How does a small protein grip a mostly helical surface where greasy side chains sit right beside charged and polar ones? This site on rubrerythrin from Eubacteriales mixes leucines and isoleucines with aspartates, glutamines and a serine, and any polar group a binder covers must give up some of its water.

The target sequence: MPDDVLQAALFPYQVNLPYPQVEVQSPNRRYATLISDGYAGRGSEMTAVNQYLVHRYYLEKYPQIYLAYQKIAQVEQIHLQLLGKLIFDLGGRPFLQSCVTNHYWSGMFPDYQCTLEAILKSDIEGELDAISHYKLLICQITNDQIQRLFARIILDEQRHIQILTSFLSDPGKAGPLLNDFTDSGNT

The starting 64-residue minibinder: MKKKYKEIVEEIEIGGNKLYIAQFIIKDEEGYLTSKVFLISKEEYKEALKNPKYKEELFKKKIR

Predicted complex (target, then binder):
């Protein structure tokens, strides 16, 4: 019940599927290094969380977009925690640092667009970049459980693109995702 | 020794919406893959498919 309740609270911003479990059998420094870039690198989950929250300040005039950005940021925080735990279980340090570049995460990494269209386009680009990055990680990590986790995270990122593109088309109306979920919610 | 990369323009579909993208992939000397994706217009996509010099300039502009 707790997982079902949490998923219902973030629906439709989170896909209604559980995240696969990853049981790490032994440390793997190379995997921890690769994942650290998705955790706290330039195009990382840390960047995604903070970029949505900063952009949100400029969106109060659009109540449905304003709410959506809060929910999407909460989904990205879950992704951040999944990657941090995975780094930790693999024997890495879950510091806000990409071990690929050796740079600590910084406030330079988010995009700071401040108008509605620029914000939406920037966040769509961020989601596309995240999907590309997770696909590259899947190619570089041969552990099936880790690959399944990343594939599951990609579903959320695709959902975010669908939501953001609907707002780009019609920022004043409820997105088509609300209509899609009326039938599944029996309301 | 030179870094390897690909410059790809594509039409993709997500949730019934068609998007046009330019994707840049780099493989560094340590074997790590990185990428960057940009939205482009349908017109930029079509032109980049048929004009290699335009494609090269498009990627230079986006990566700046």
């Amino acid at each position: 019940m707790p997982d079902d309740v949490l998923q219902a609270a973030l629906f439709p911003y989170q896909v209604n599927l559980p995240y696969p479990q990853v049981e790490v059998q032994s440390p793997n420094r190379r995997y921890a290094t690769l994942i650290s870039d998705g955790y706290a690198g330039r195009g990382s989950e840390m960047t995604a969380v903070n970029q949505y929250l900063v952009h949100r300040y400029y969106l109060e005039k659009y109540p449905q977009i304003y709410l959506a950005y809060q929910k999407i940021a909460q989904v990205e925080q879950i992704h951040l925690q999944l990657l941090g735990k995975l780094i930790f279980d693999l024997g890495g340090r879950p510091f806000l640092q990409s071990c690929v570049t050796n740079h600590y995460w910084s406030g330079m990494f988010p995009d700071y667009q401040c108008t509605l269209e620029a914000i939406l386009k920037s966040d769509i680009e961020g989601e596309l970049d995240a999907i590309s990055h997770y696909k590259l990680l899947i190619c570089q990590i041969t552990n099936d459980q880790i690959q399944r986790l990343f594939a599951r995270i990609i579903l959320d990122e695709q959902r975010h693109i669908q939501i953001l593109t609907s707002f780009l088309s019609d920022p004043g109306k409820a997105g088509p995702l609300l209509n899609d979920f009326t039938d599944s919610g029996n309301t | 020794m030179k870094k390897k990369y690909k410059e790809i323009v594509e039409e993709i579909e997500i949730g019934g919406n068609k998007l046009y993208i330019a994707q840049f992939i780099i493989k560094d000397e340590e074997g790590y893959l990185t990428s960057k994706v940009f939205l482009i217009s349908k017109e930029e996509y079509k032109e980049a498919l048929k004009n290699p010099k335009y494609k090269e300039e498009l990627f230079k502009k986006k990566i700046r």

Every structure and outcome here comes from computation, with nothing measured in the lab. In the starting model, three binder strands lie against the target's helices. Residues numbered above 64 always belong to the target, and lower numbers are the binder's unless marked otherwise.

On the binder's third strand, S35 hydrogen-bonds to target S132, while V37 rests against L128 and D129. Does S35Q+V37I gain or lose affinity? It is predicted to lose. Q35 keeps the bond and also reaches the backbone of D129, and I37 behaves like valine, but binder L33 lets go of Q140. The extra bulk may shift the strand, though neither mutation can be singled out.

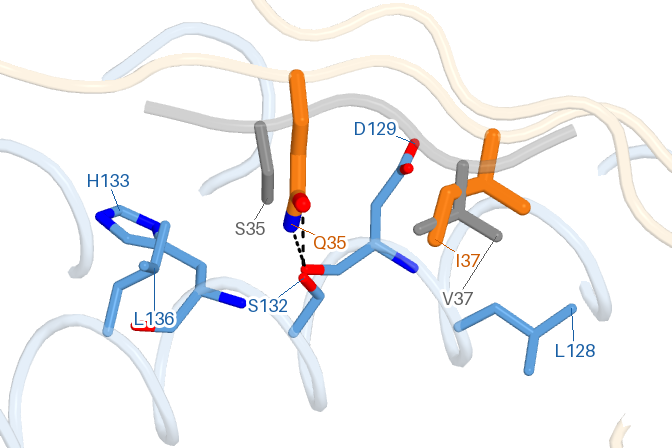
S35Q+V37I near target L128, D129 and S132, with old side chains gray, new ones orange and target residues blue. Each close-up shows one of several predicted models, with close polar atoms joined by dashes; the text counts only contacts that most of the models share.

Binder D28 and E30 make no lasting contact with the target. Will it be bound less tightly after D28N+E30L? No, more tightly, according to the prediction, and this variant becomes the current lead. N28 hydrogen-bonds to the backbone of target V100, and L30 leans on T101 from its loop. Either contact could help, as could shedding negative charge.

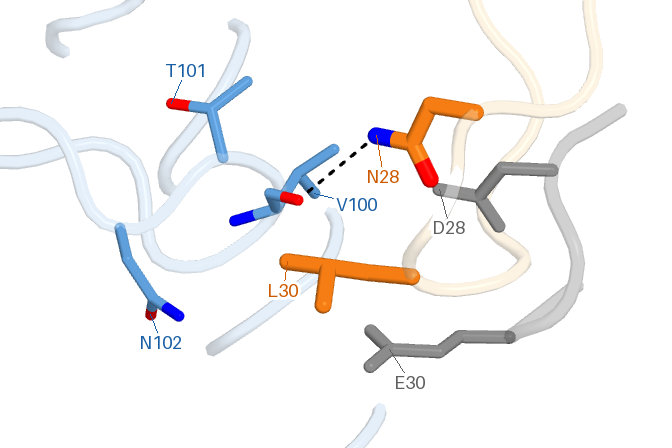
D28N+E30L beside target V100, T101 and N102, with the old binder overlaid on the new pose.

I12, on the first strand, only grazes target L128, while V37 sits against L128 and D129. What is the verdict on I12L+V37S? Detrimental, in the model. L12 gets no better hold, and S37 trades packing against D129 for a side-chain hydrogen bond to it. With gains and losses elsewhere too, the contacts offer no clear explanation.

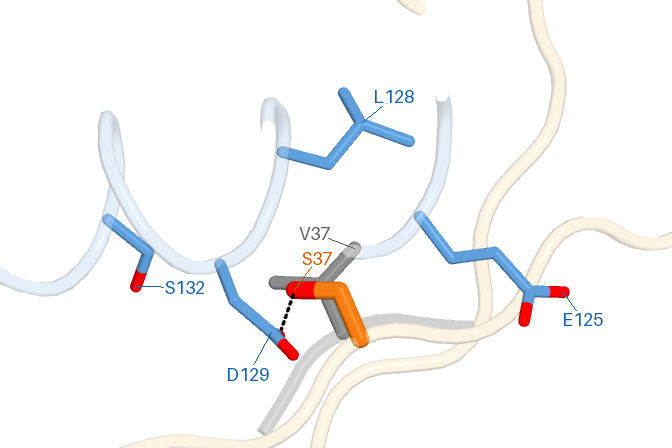
V37S among target E125, L128, D129 and S132.

Second-strand Q23 hydrogen-bonds to target S132, and third-strand Y32 lies on the target's T33, L34 and V100. Does affinity rise or fall with Q23L+Y32M? Predicted affinity rises, and both mutations join the current lead. L23 merely brushes S132, but M32 covers tyrosine's patch plus target R30. Binder I12 settles onto L128 and L33 regains Q140, although L30 leaves T101. Flexible methionine may seat the sheet better, but the credit belongs to the pair.

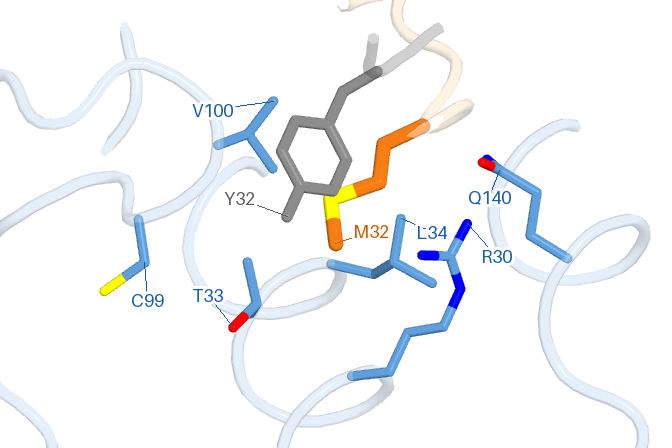
Y32M with target R30, T33, L34 and V100.

Loop residue G15 skims target Q162, and S35 bonds to S132. Will binding be looser after G15L+S35Y? Yes, it is predicted to be far looser. The binder cannot be placed reliably, so there are no new contacts to read. Tyrosine may be too large here, or the loop may need glycine's flexibility.

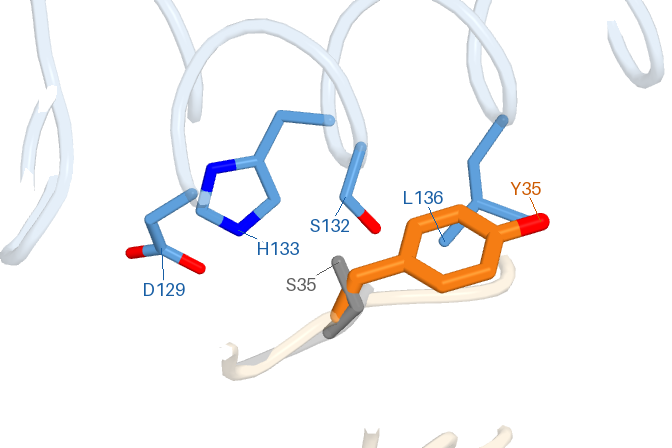
S35Y near target D129, S132, H133 and L136, with the variant overlaid on the earlier design's pose.

How does S35P fare alone, replacing that same hydroxyl bonded to target S132? The computed effect is detrimental. P35 nestles against S132, H133 and L136, but the hydrogen bond is gone. Proline also lacks a backbone NH and fits strands poorly, which probably outweighs the added packing.

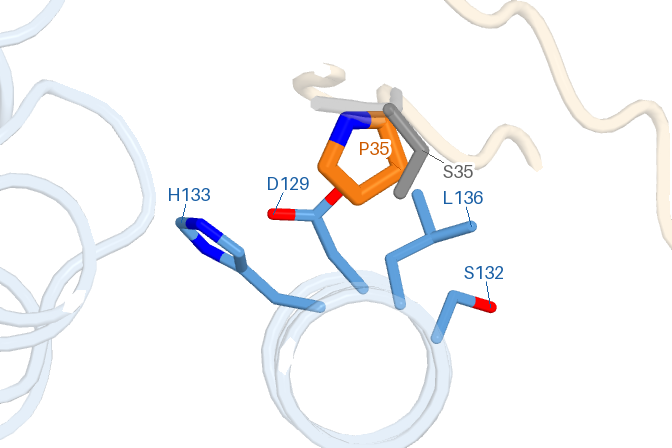
S35P facing target S132, H133 and L136.

M32 covers the target's R30, T33, L34 and V100, and S35 still bonds to S132. Does M32Y+S35P gain or lose affinity? It loses in the prediction. Y32 touches the same residues as methionine and P35 packs as before, while binder I12 leaves L128 and F38 leaves E125. Proline alone already costs something, so tyrosine's share is unclear.

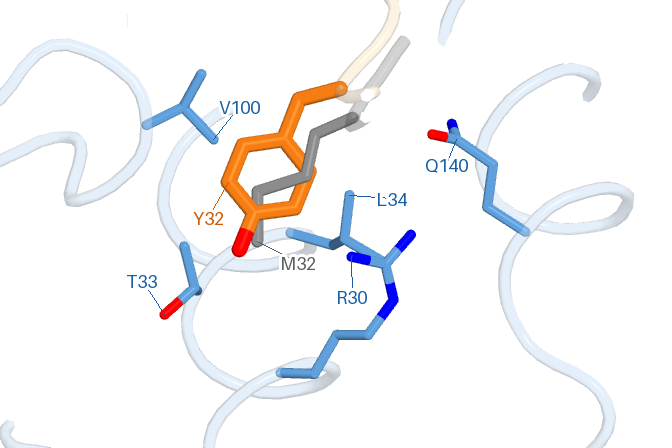
M32Y against target R30, T33, L34 and V100.

Next to M32 and its patch, binder L33 contacts target L136 and Q140, and its backbone bonds to Q140. Will the grip weaken with M32N+L33S? Yes, the modelled grip is much weaker. N32 hardly reaches the target, and S33 keeps L136 but loses Q140. These short polar side chains probably cannot replace the nonpolar surface of methionine and leucine.

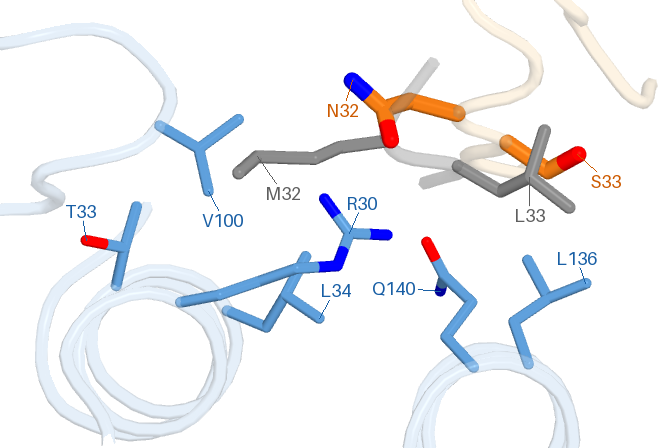
M32N+L33S with target R30, L34, V100, L136 and Q140.

Second-strand I25 rests on target L136, and third-strand T34 hydrogen-bonds to the target's D37 and H133. The verdict on I25R+T34Q? Strongly detrimental, as computed. R25 still meets L136 and Q34 still bonds to target D37, but the H133 bond disappears, along with packing by binder I12 and F38. A charge beside leucine may be costly, as may losing two β-branched residues, which favor strands.

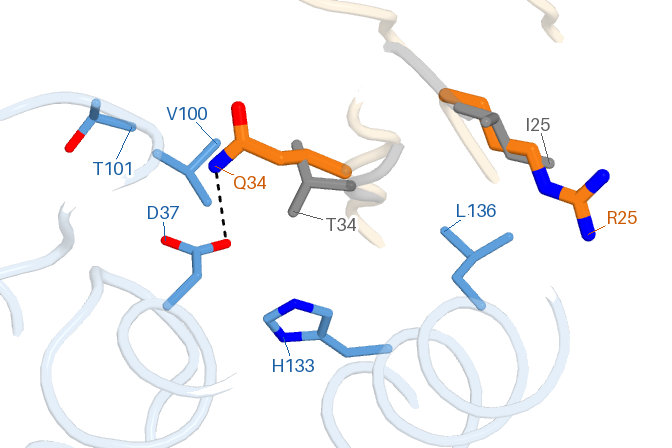
I25R+T34Q near target D37, H133 and L136.

M32 fills the patch around target V100, and V37 lies against L128 and D129. Is affinity gained or lost with M32W+V37K? A large loss is predicted, and no trustworthy binding arrangement emerges. Lysine could in principle pair with D129, but both replacements are bigger, and either may crowd the strand off the helices.

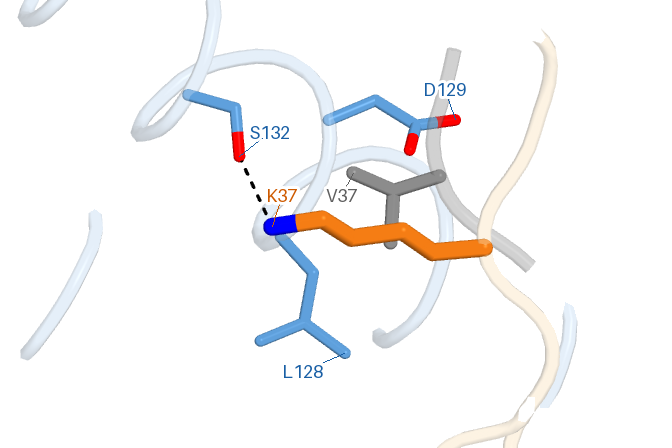
V37K beside target L128, D129 and S132.

Further along the third strand, L39 touches target I124, E125 and L128, with a backbone bond to E125. Will the target be held less tightly after L39E? Yes, far less tightly in the model, which finds no dependable placement for the binder. The likely reason is that a carboxylate both removes hydrophobic contact and brings negative charge up against E125.

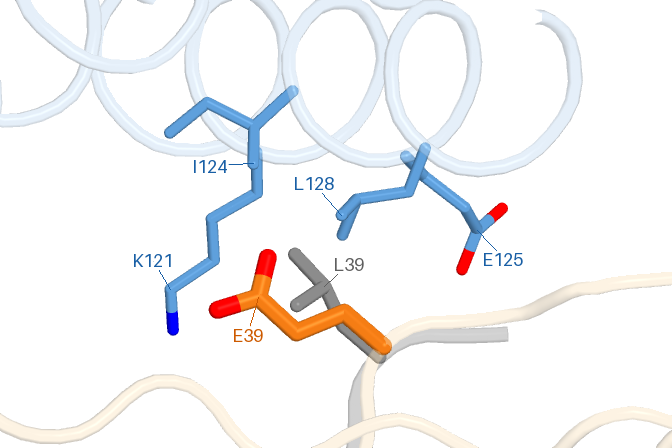
L39E among target K121, I124, E125 and L128, with the variant overlaid on the earlier design's pose.

V37 contacts target L128 and D129, and its backbone bonds to D129. What is the verdict on V37S by itself? It is predicted to be beneficial, and it enters the current lead. S37 keeps the backbone bond and takes over from S35 as the hydrogen-bond partner of S132, while binder I14 gains Q162. A small hydroxyl seems to suit this polar spot. The earlier loss with I12L+V37S may therefore reflect I12L, or a background that still had Q23 and Y32.

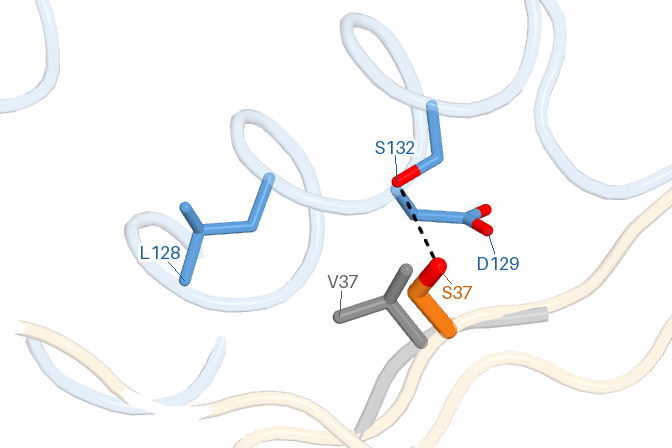
V37S with target L128, D129 and S132.

G31 lightly touches the target's R30 and Q140, and S37 now bonds to D129 and S132. Does G31P+S37A raise or lower affinity? It lowers predicted affinity sharply. P31 adds no firm contact, and A37 packs against L128 and D129 but cannot bond to S132, which returns to binder S35. Binder I12 and L19 also leave L128, and N17 releases T165. The missing hydroxyl, a stiffened backbone or both could be responsible.

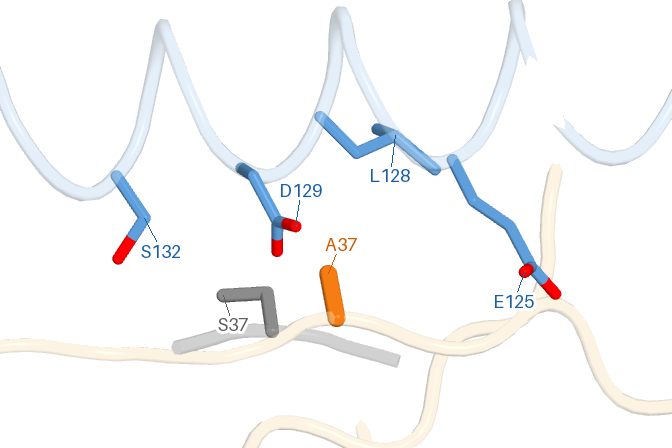
S37A near target E125, L128, D129 and S132.

G15 only grazes target Q162, and S35 now just brushes D129, S132, H133 and L136. Will binding be weaker after G15E+S35A? Yes, it is expected to be much weaker. E15 meets Q162 and A35 remains marginal, while binder I14 loses Q162, I12 loses L128 and N17 loses T165. Replacing glycine may reshape the loop and move its flanking strands, though alanine could contribute.

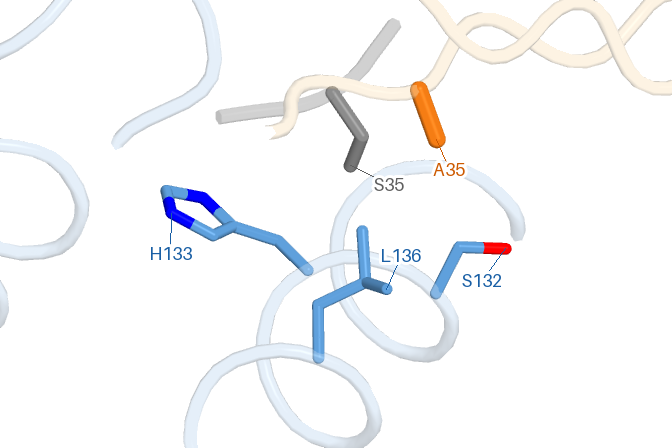
S35A facing target S132, H133 and L136.

With S35 no longer bonded to target S132, how does S35P fare in the current lead? The computed effect is severely detrimental. P35 again packs against S132, H133 and L136, but binder S37 loses its S132 bond and I12 slips off L128. This suggests that proline disturbs the strand itself, beyond removing a hydroxyl.

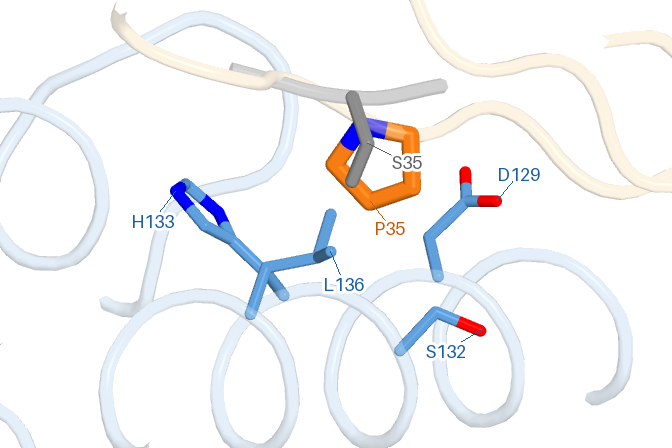
S35P beside target D129, S132, H133 and L136.

M32 still spans the target's R30, T33, L34 and V100, while S35 makes only glancing contact. Does M32Y+S35P gain or lose affinity in this background? It loses heavily, by prediction. Y32 holds only target L34 and V100, P35 packs as before, and binder I12, N17 and L19 lose contacts with L128 or T165. Proline could account for the drop without any help from tyrosine.

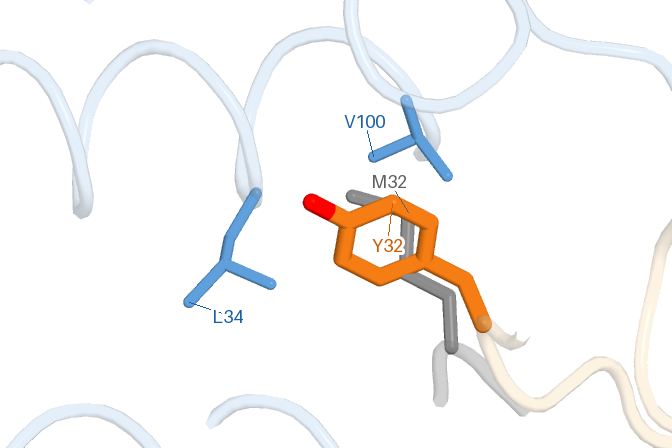
M32Y with target L34 and V100, with the old binder overlaid on the new pose.

The best design overall carries Q23L+D28N+E30L+Y32M+V37S. It is predicted to bind far better than the starting design, and its interface is modelled with confidence.

Its sequence: MKKKYKEIVEEIEIGGNKLYIALFIIKNELGMLTSKSFLISKEEYKEALKNPKYKEELFKKKIR

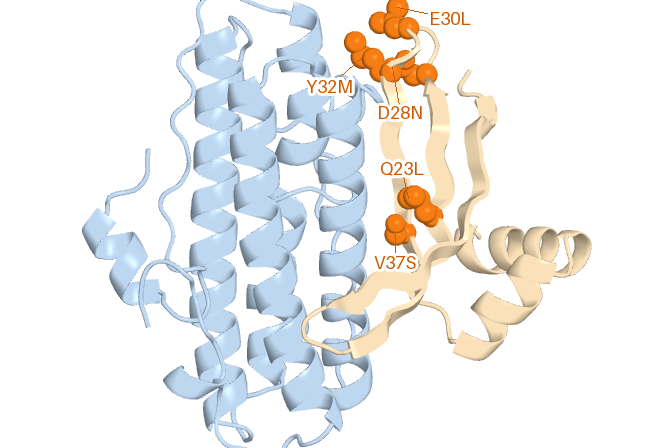
The final complex, with the target pale blue, the binder pale orange and side chains that differ from the start as orange spheres.

For this target, the predictions favor a sheet that matches the helices patch by patch. Hydrophobic side chains supply the packing: binder I12, L19 and I21 around target L128, I14 against I161 and its neighboring glutamines, and I25 and L33 on L136. Methionine at 32 suits the patch formed by the target's R30, T33, L34 and V100, and leucine is strongly preferred to glutamate at 39, beside E125.

Compact polar residues supply side-chain hydrogen bonds: binder N17 to target T165, N28 to the V100 backbone, T34 to target D37, and S37 to S132, the only improvement traced to a single mutation. The third strand's backbone adds bonds to E125, D129 and Q140.

The clearest things to avoid are proline at 35 and negative charge at 39. Paired mutations also caution against bulk at 35 and 37, short polar residues at 32 and 33, and replacing the glycines at 15 and 31. Extra contact at one position is a poor guide, since the favored designs keep all three strands seated together.